Substitutions in a nanobody designed against RelE

The target is the addiction module toxin RelE from Cytophagales.

Target sequence: MAKEVRWTKVSIVDRFDIYNYWIERTKSEEFSIKLDLLFVQAASLISDFPEIGMESEVPGIRIKIVKNYKIFYLNNEDNIQILRVWDAKQDPKRLIF

Starting nanobody, numbered sequentially along the chain as the target is: DVQLQESGGGSVQAGGSLTLSCTASGLVGSIYSMGWYRQAPGKERELIATIAGGGLIIYKDSVQGRFIITRDNTGDNTKSTVTLQMNRLKPEDTAVYYCNTWLVKTKEFTWGQGTRVTVSS

Computed backbone of the complex, before any changes:
């Protein structure tokens, strides 16, 4: 049975920012929708295979790559917690959990 | 495929409120997002608000804080309804408002026929 996926408030803000960024850049919602669906599908895949992401430098936090983005997550006992959806080109020192 | 039925348009004075409703029926399990666009005369259709999967809600900046989008999937799973509560309306909100859905299965938007909103000063 797949674990529940829980998006933190910060990770939802990450998705919001990415969605709006691509609306502004492409002048259309279409790319944003397709990209956001990939994030949601990746979260679903993680719930089926919690060890699929690589280990990060922070113990317990794993990373799943989706396009140019990193999905940071925790594999908790009863859920998968999505911590961040992070643009890989951003300064990693600004990444806060 | 889905079929969309819109309602709630009309005329109101500036400062007033209207609620738009859009009910999708048919292949509603394939809906990833439901939302509202508008088109004023001589302008391009623009996104006003959308609800996407996993709790993501998007608003155009000029309506943020005035408009509230909600989605209700209650009932028999054969219908999904999105509602746009429009408050503190301004003459520049005058437009034809279109409900739309984006379907995972077809990867295409489906559009409603539109409902007119007129805000007089």
């Amino acid at each position: 049975m797949a674990k529940e996926v829980r998006w933190t408030k910060v990770s939802i803000v990450d998705r919001f920012d990415i969605y709006n960024y691509w609306i502004e850049r492409t002048k259309s919602e279409e790319f944003s929708i397709k990209l956001d669906l990939l994030f949601v599908q990746a979260a679903s895949l993680i719930s089926d295979f919690p060890e699929i992401g690589m280990e990060s430098e922070v113990p317990g936090i794993r990373i799943k790559i989706v396009k140019n983005y990193k999905i940071f997550y925790l594999n908790n006992e009863d859920n998968i917690q999505i911590l961040r959806v992070w643009d890989a080109k951003q300064d990693p020192k600004r990444l806060i959990f | 495929d889905v079929q969309l039925q819109e309602s709630g348009g009309g005329s109101v004075q500036a400062g007033g409120s209207l609620t738009l409703s859009c009910t999708a029926s048919g292949l509603v399990g394939s809906i990833y997002s439901m939302g509202w666009y508008r088109q004023a005369p001589g302008k391009e259709r623009e996104l006003i608000a959308t609800i996407a999967g996993g709790g993501l809600i998007i608003y155009k900046d000029s309506v943020q804080g005035r408009f509230i989008i909600t989605r209700d999937n209650t009932g028999d799973n054969t219908k999904s309804t999105v509602t746009l509560q429009m408050n503190r309306l301004k003459p520049e909100d005058t437009a034809v408002y279109y409900c739309n859905t984006w379907l995972v299965k077809t990867k295409e938007f489906t559009w409603g026929q539109g409902t007119r909103v007129t805000v007089s000063s």

All structures and binding outcomes here come from computation, and none has been measured.

The first trial makes Y32E in CDR1, and the modelled interaction gets much weaker than that of the starting design, our initial reference. The tyrosine hydrogen-bonds to the target's D36, including its backbone, and lies against D36, L37 and V40. With glutamate, the nanobody has no reliable placement. Giving up the ring while bringing a negative charge toward an aspartate is a plausible cause.

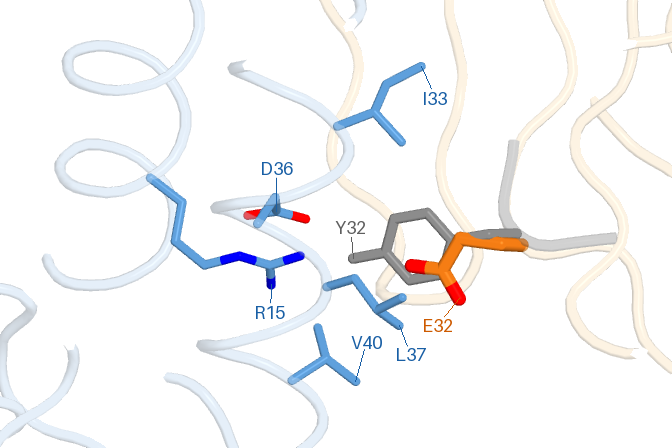
Y32E overlaid on the reference pose near the target's D36, L37 and V40, with the old side chain gray, the new one orange and target residues blue. In every panel, a dashed line is a polar contact in that particular model; a bond that most other predictions lack is treated as absent in the text.

Trial 2 pairs G54E with I58E in CDR2 and gives a far poorer predicted binder. In the reference, the backbone of G54 hydrogen-bonds to the target's R15, and I58 rests on the target's F16 and Y19. The variant cannot be docked with confidence. A carboxylate is an unlikely partner for those aromatic rings, but either substitution could be responsible.

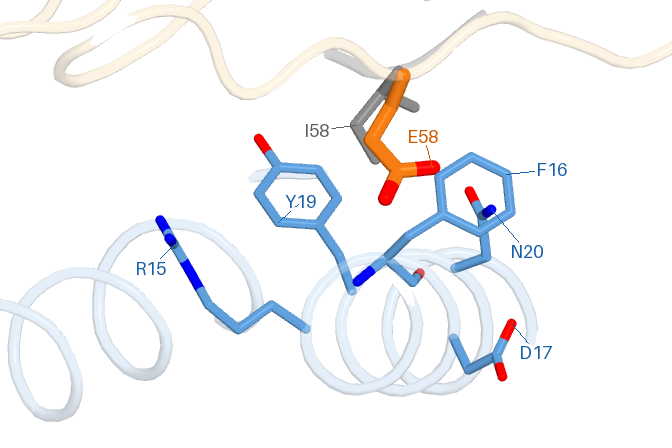
I58E overlaid on the reference pose beside the target's F16 and Y19.

Trial 3 tests G54N alone, which is predicted to destabilize the complex severely. No dependable pose remains in which to look for the backbone bond to the target's R15. Asparagine is uncharged, so I suspect its bulk or polarity fits badly this close to the target.

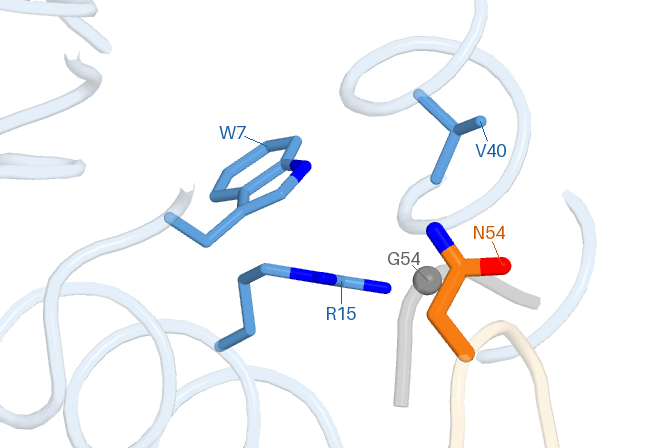
G54N with the target's W7, R15 and V40.

With T50V in CDR2, trial 4 underperforms in silico by a wide margin. The threonine touches the target's Y19 and E29 and hydrogen-bonds to E29. Valine has a similar shape but a methyl in place of the hydroxyl, which may be unwelcome beside a carboxylate. The variant's placement is too uncertain to confirm that.

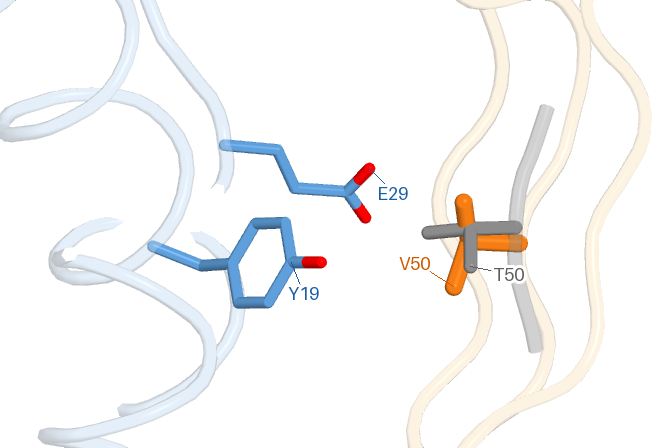
T50V beside the target's Y19 and E29.

Trial 5 combines A52L in CDR2 with K105S in CDR3, and the variant is predicted to bind better. Alanine only grazes the target's D36, whereas leucine reaches the target's Y19 and lies against it. Neither residue at 105 holds a lasting contact. The added nonpolar contact is the likelier explanation, though the two substitutions are not separated. The nanobody's framework residue Y37 now also presses against the target's E29, while T50 loses both its contact and its hydrogen bond there, so that bond is evidently dispensable in this setting. This variant becomes the reference.

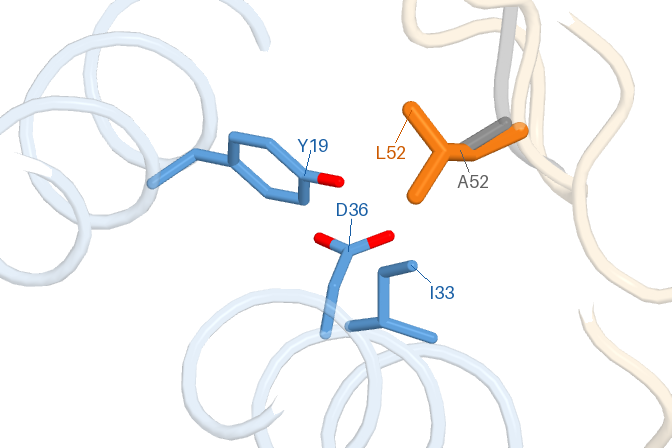
A52L among the target's Y19, I33 and D36.

In trial 6, Y32R and F109I together make the modelled interaction far weaker. The reference has Y32 bonded to the target's D36 and touching L37, while F109 in CDR3 covers the target's E29 and I33. The variant finds no convincing pose. Arginine could in principle pair with D36, but two aromatic rings go at once, and their costs cannot be told apart.

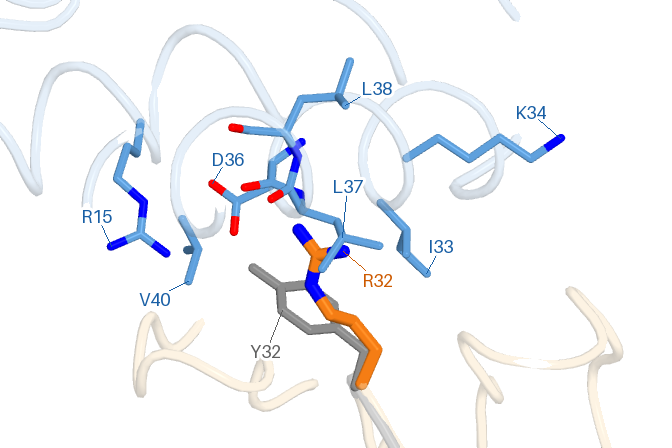
Y32R overlaid on the reference pose near the target's D36, L37 and V40.

Trial 7, G54R, is predicted to bind much worse. Where glycine offers just its backbone to the target's R15, arginine adds a long, positive side chain, and the model no longer settles on a binding mode. Crowding and repulsion from R15 may both contribute, although the neutral asparagine suggests that charge is not the whole story.

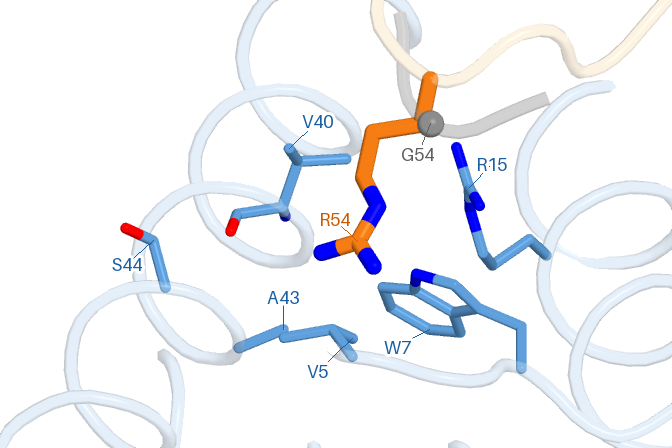
G54R with the target's W7, R15 and V40.

Y32M and L56N make up trial 8, a much poorer predicted binder. Methionine cannot reproduce the tyrosine's hydrogen bonding to the target's D36. In CDR2, L56 lies across the target's R15, F16 and Y19, a largely nonpolar surface that should suit asparagine less well. With the pose in doubt, either loss or both could account for the result.

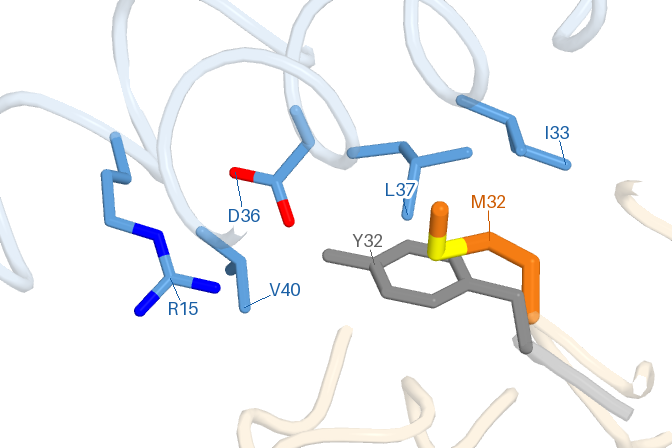
Y32M overlaid on the reference pose near the target's D36, L37 and V40.

Trial 9 makes L52I, and the design underperforms badly in silico. Isoleucine still touches the target's Y19, as leucine does, but the nearby G54 of the nanobody loses its backbone hydrogen bond to the target's R15. Branching closer to the main chain may shift CDR2 enough to break that bond, even though the side chain is no larger.

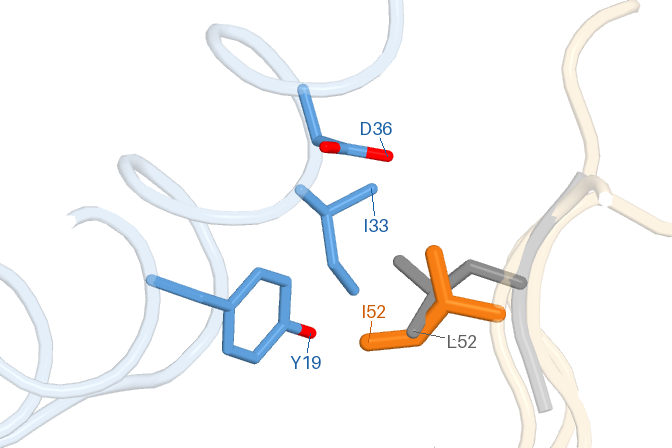
L52I among the target's Y19, I33 and D36.

Y32L, in trial 10, is predicted to destabilize the complex greatly. Leucine might be expected to take over the tyrosine's contact with the target's L37, but its side chain cannot hydrogen-bond to D36, and no trustworthy pose emerges. Hydrophobicity alone seems insufficient at this position.

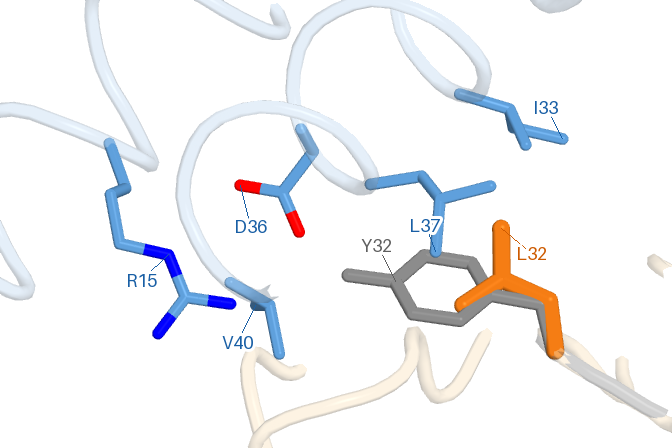
Y32L overlaid on the reference pose near the target's D36, L37 and V40.

For trial 11 the substitution is F109T, and the modelled interaction gets weaker. The phenylalanine spans the target's E29 and I33, while the short threonine keeps no regular contact with the target. Elsewhere in the nanobody, T50 regains its hydrogen bond to E29 and L52 picks up the target's I33 and D36. Those gains apparently do not pay for the missing ring.

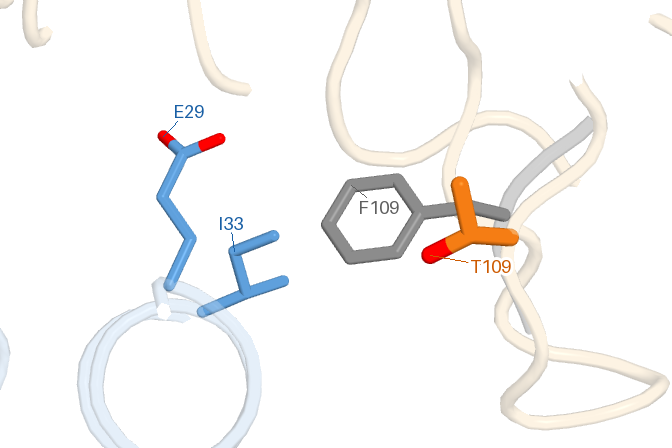
F109T beside the target's E29 and I33.

Trial 12 brings Y32P together with G54S and is predicted to bind far worse. The reference uses these positions to hydrogen-bond to the target's D36 and R15 respectively, and the variant has no well-defined placement. Proline removes the phenol and constrains the CDR1 backbone. Since other replacements of Y32 are so costly, we learn little about the serine.

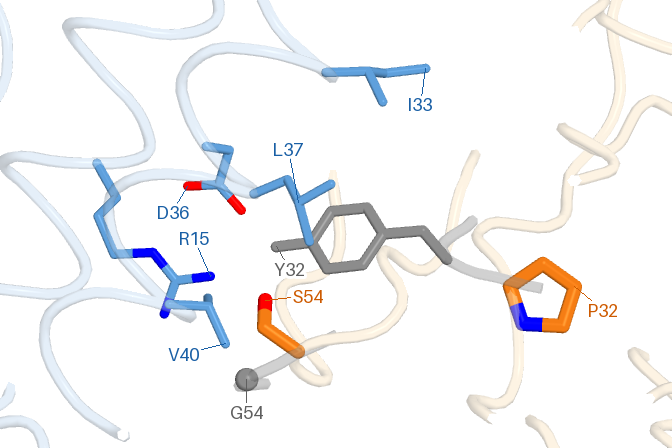
G54S and Y32P overlaid on the reference pose near the target's R15, D36, L37 and V40.

The pair L52R and I58F, in trial 13, yields a far poorer predicted binder. Both original side chains lean on the target's Y19, and I58 also meets F16. Adding a charge at one site and a bulkier ring at the other may overfill this patch, but the complex is too uncertain to blame either.

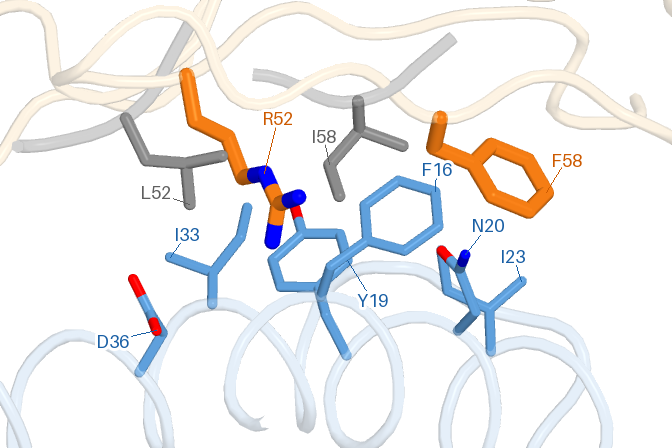
I58F and L52R with the target's F16, Y19, I33 and D36.

Trial 14 joins Y32L to L56I, and the variant falls far short of the reference in silico. It has no secure pose to show whether isoleucine keeps the leucine's contacts with the target's R15, F16 and Y19. Y32L, which removes the hydroxyl facing the target's D36, causes a large drop by itself, so L56I cannot be judged.

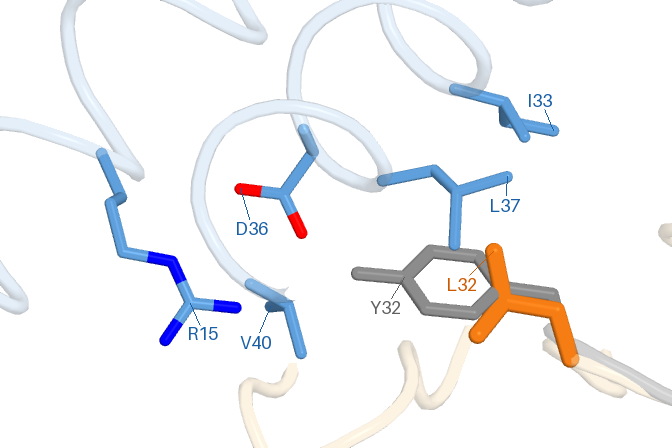
Y32L overlaid on the reference pose near the target's D36, L37 and V40.

Trial 15 makes S30D in CDR1 and K107E in CDR3, which together are predicted to stabilize the complex. Position 30 has no persistent target contact before or after. The lysine at 107 only brushes the target's E30 and K34, whereas glutamate lies against K34 and forms a salt bridge with it. The nanobody's L52 also gains a contact with the target's D36. Replacing a like charge with an opposite one is the natural explanation, although K107E is not tested alone. Both substitutions pass into the new reference.

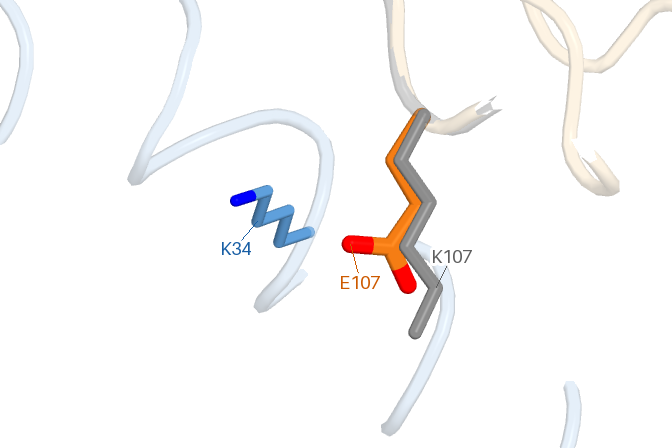
K107E beside the target's K34.

In trial 16, G54A makes the modelled interaction stronger. Alanine keeps the backbone hydrogen bond to the target's R15 and adds contacts with W7, on a target strand, and V40, on a helix. Meanwhile the nanobody's L52 lets go of the target's D36. There seems to be a small nonpolar recess here that a methyl fills, which would also explain the trouble with the larger, polar asparagine and arginine. The alanine variant takes over as the reference.

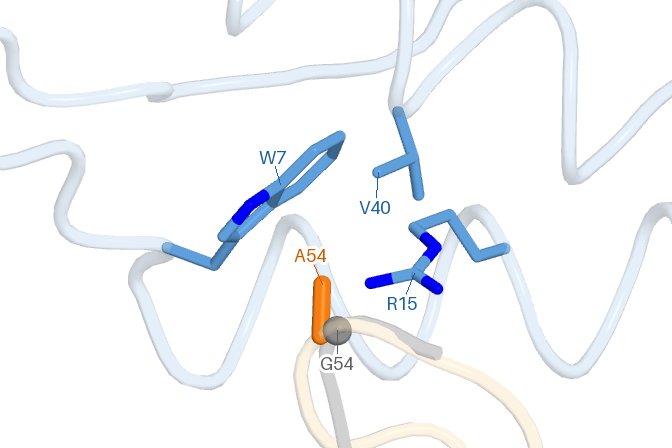
G54A with the target's W7, R15 and V40.

Trial 17 combines G53S in CDR2 with E107G, and the design is predicted to bind much worse. Serine preserves the glycine's backbone hydrogen bond to the target's R15, but the neighbouring A54 loses touch with the target's V40. Glycine at 107 gives up both the salt bridge and the contact with the target's K34. A nudge to CDR2 and the lost charge pair could each contribute.

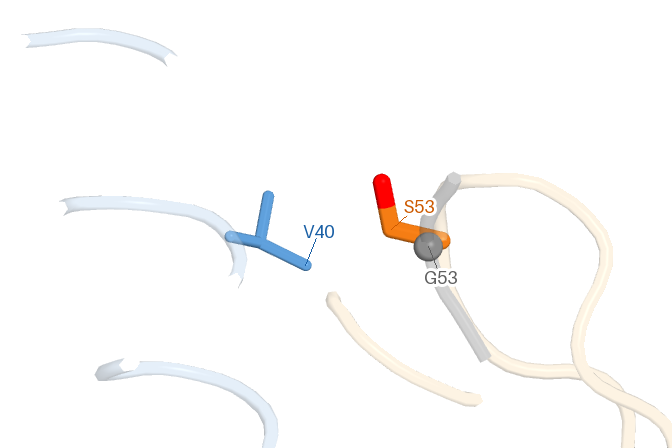
G53S near the target's V40.

The best design overall is the one from trial 16, carrying S30D, A52L, G54A, K105S and K107E. It is a far better predicted binder than the starting nanobody, and its interface is modelled with confidence.

Final sequence: DVQLQESGGGSVQAGGSLTLSCTASGLVGDIYSMGWYRQAPGKERELIATILGAGLIIYKDSVQGRFIITRDNTGDNTKSTVTLQMNRLKPEDTAVYYCNTWLVSTEEFTWGQGTRVTVSS

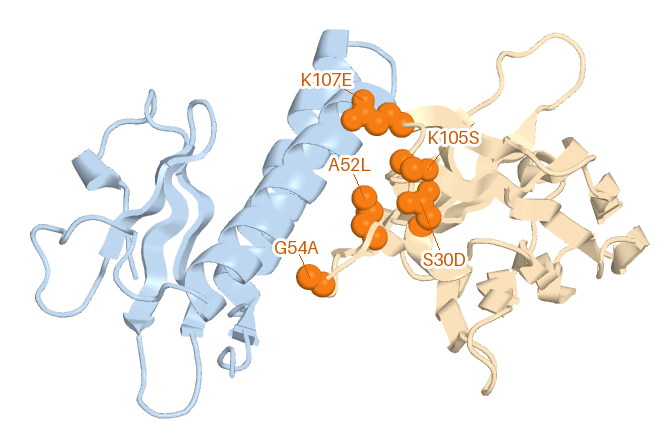
The final complex, with the target pale blue, the nanobody pale orange and the side chains that differ from the start as orange spheres.

The predictions favor a binder that covers RelE's nonpolar helical surface and meets the charged residues around it precisely. They favor tyrosine at nanobody position 32, hydrogen-bonding to the target's D36 while lying on L37 and V40. Every variant that replaces it is predicted to bind far worse. In CDR2, they favor the backbones of G53 and A54 bonded to the target's R15, with just a methyl at 54 reaching W7 and V40. Leucine at 52 suits the target's Y19, and L56 and I58 extend the aliphatic cover over Y19 and F16, though those two are changed only in pairs.

In CDR3, the models favor phenylalanine at 109 over the target's E29 and I33 and, with less direct evidence, glutamate at 107 opposite K34. The nanobody's W102 and V104 rest on the target's L37, with W102 also reaching I33 and K34, while Y37 and L47 meet the target's E29. None of these four is varied, so their importance is inferred from contacts alone. The predictions argue against larger polar or charged side chains at 54, isoleucine at 52, valine at 50 in the starting background, and giving up the aromatic ring at 32 or 109.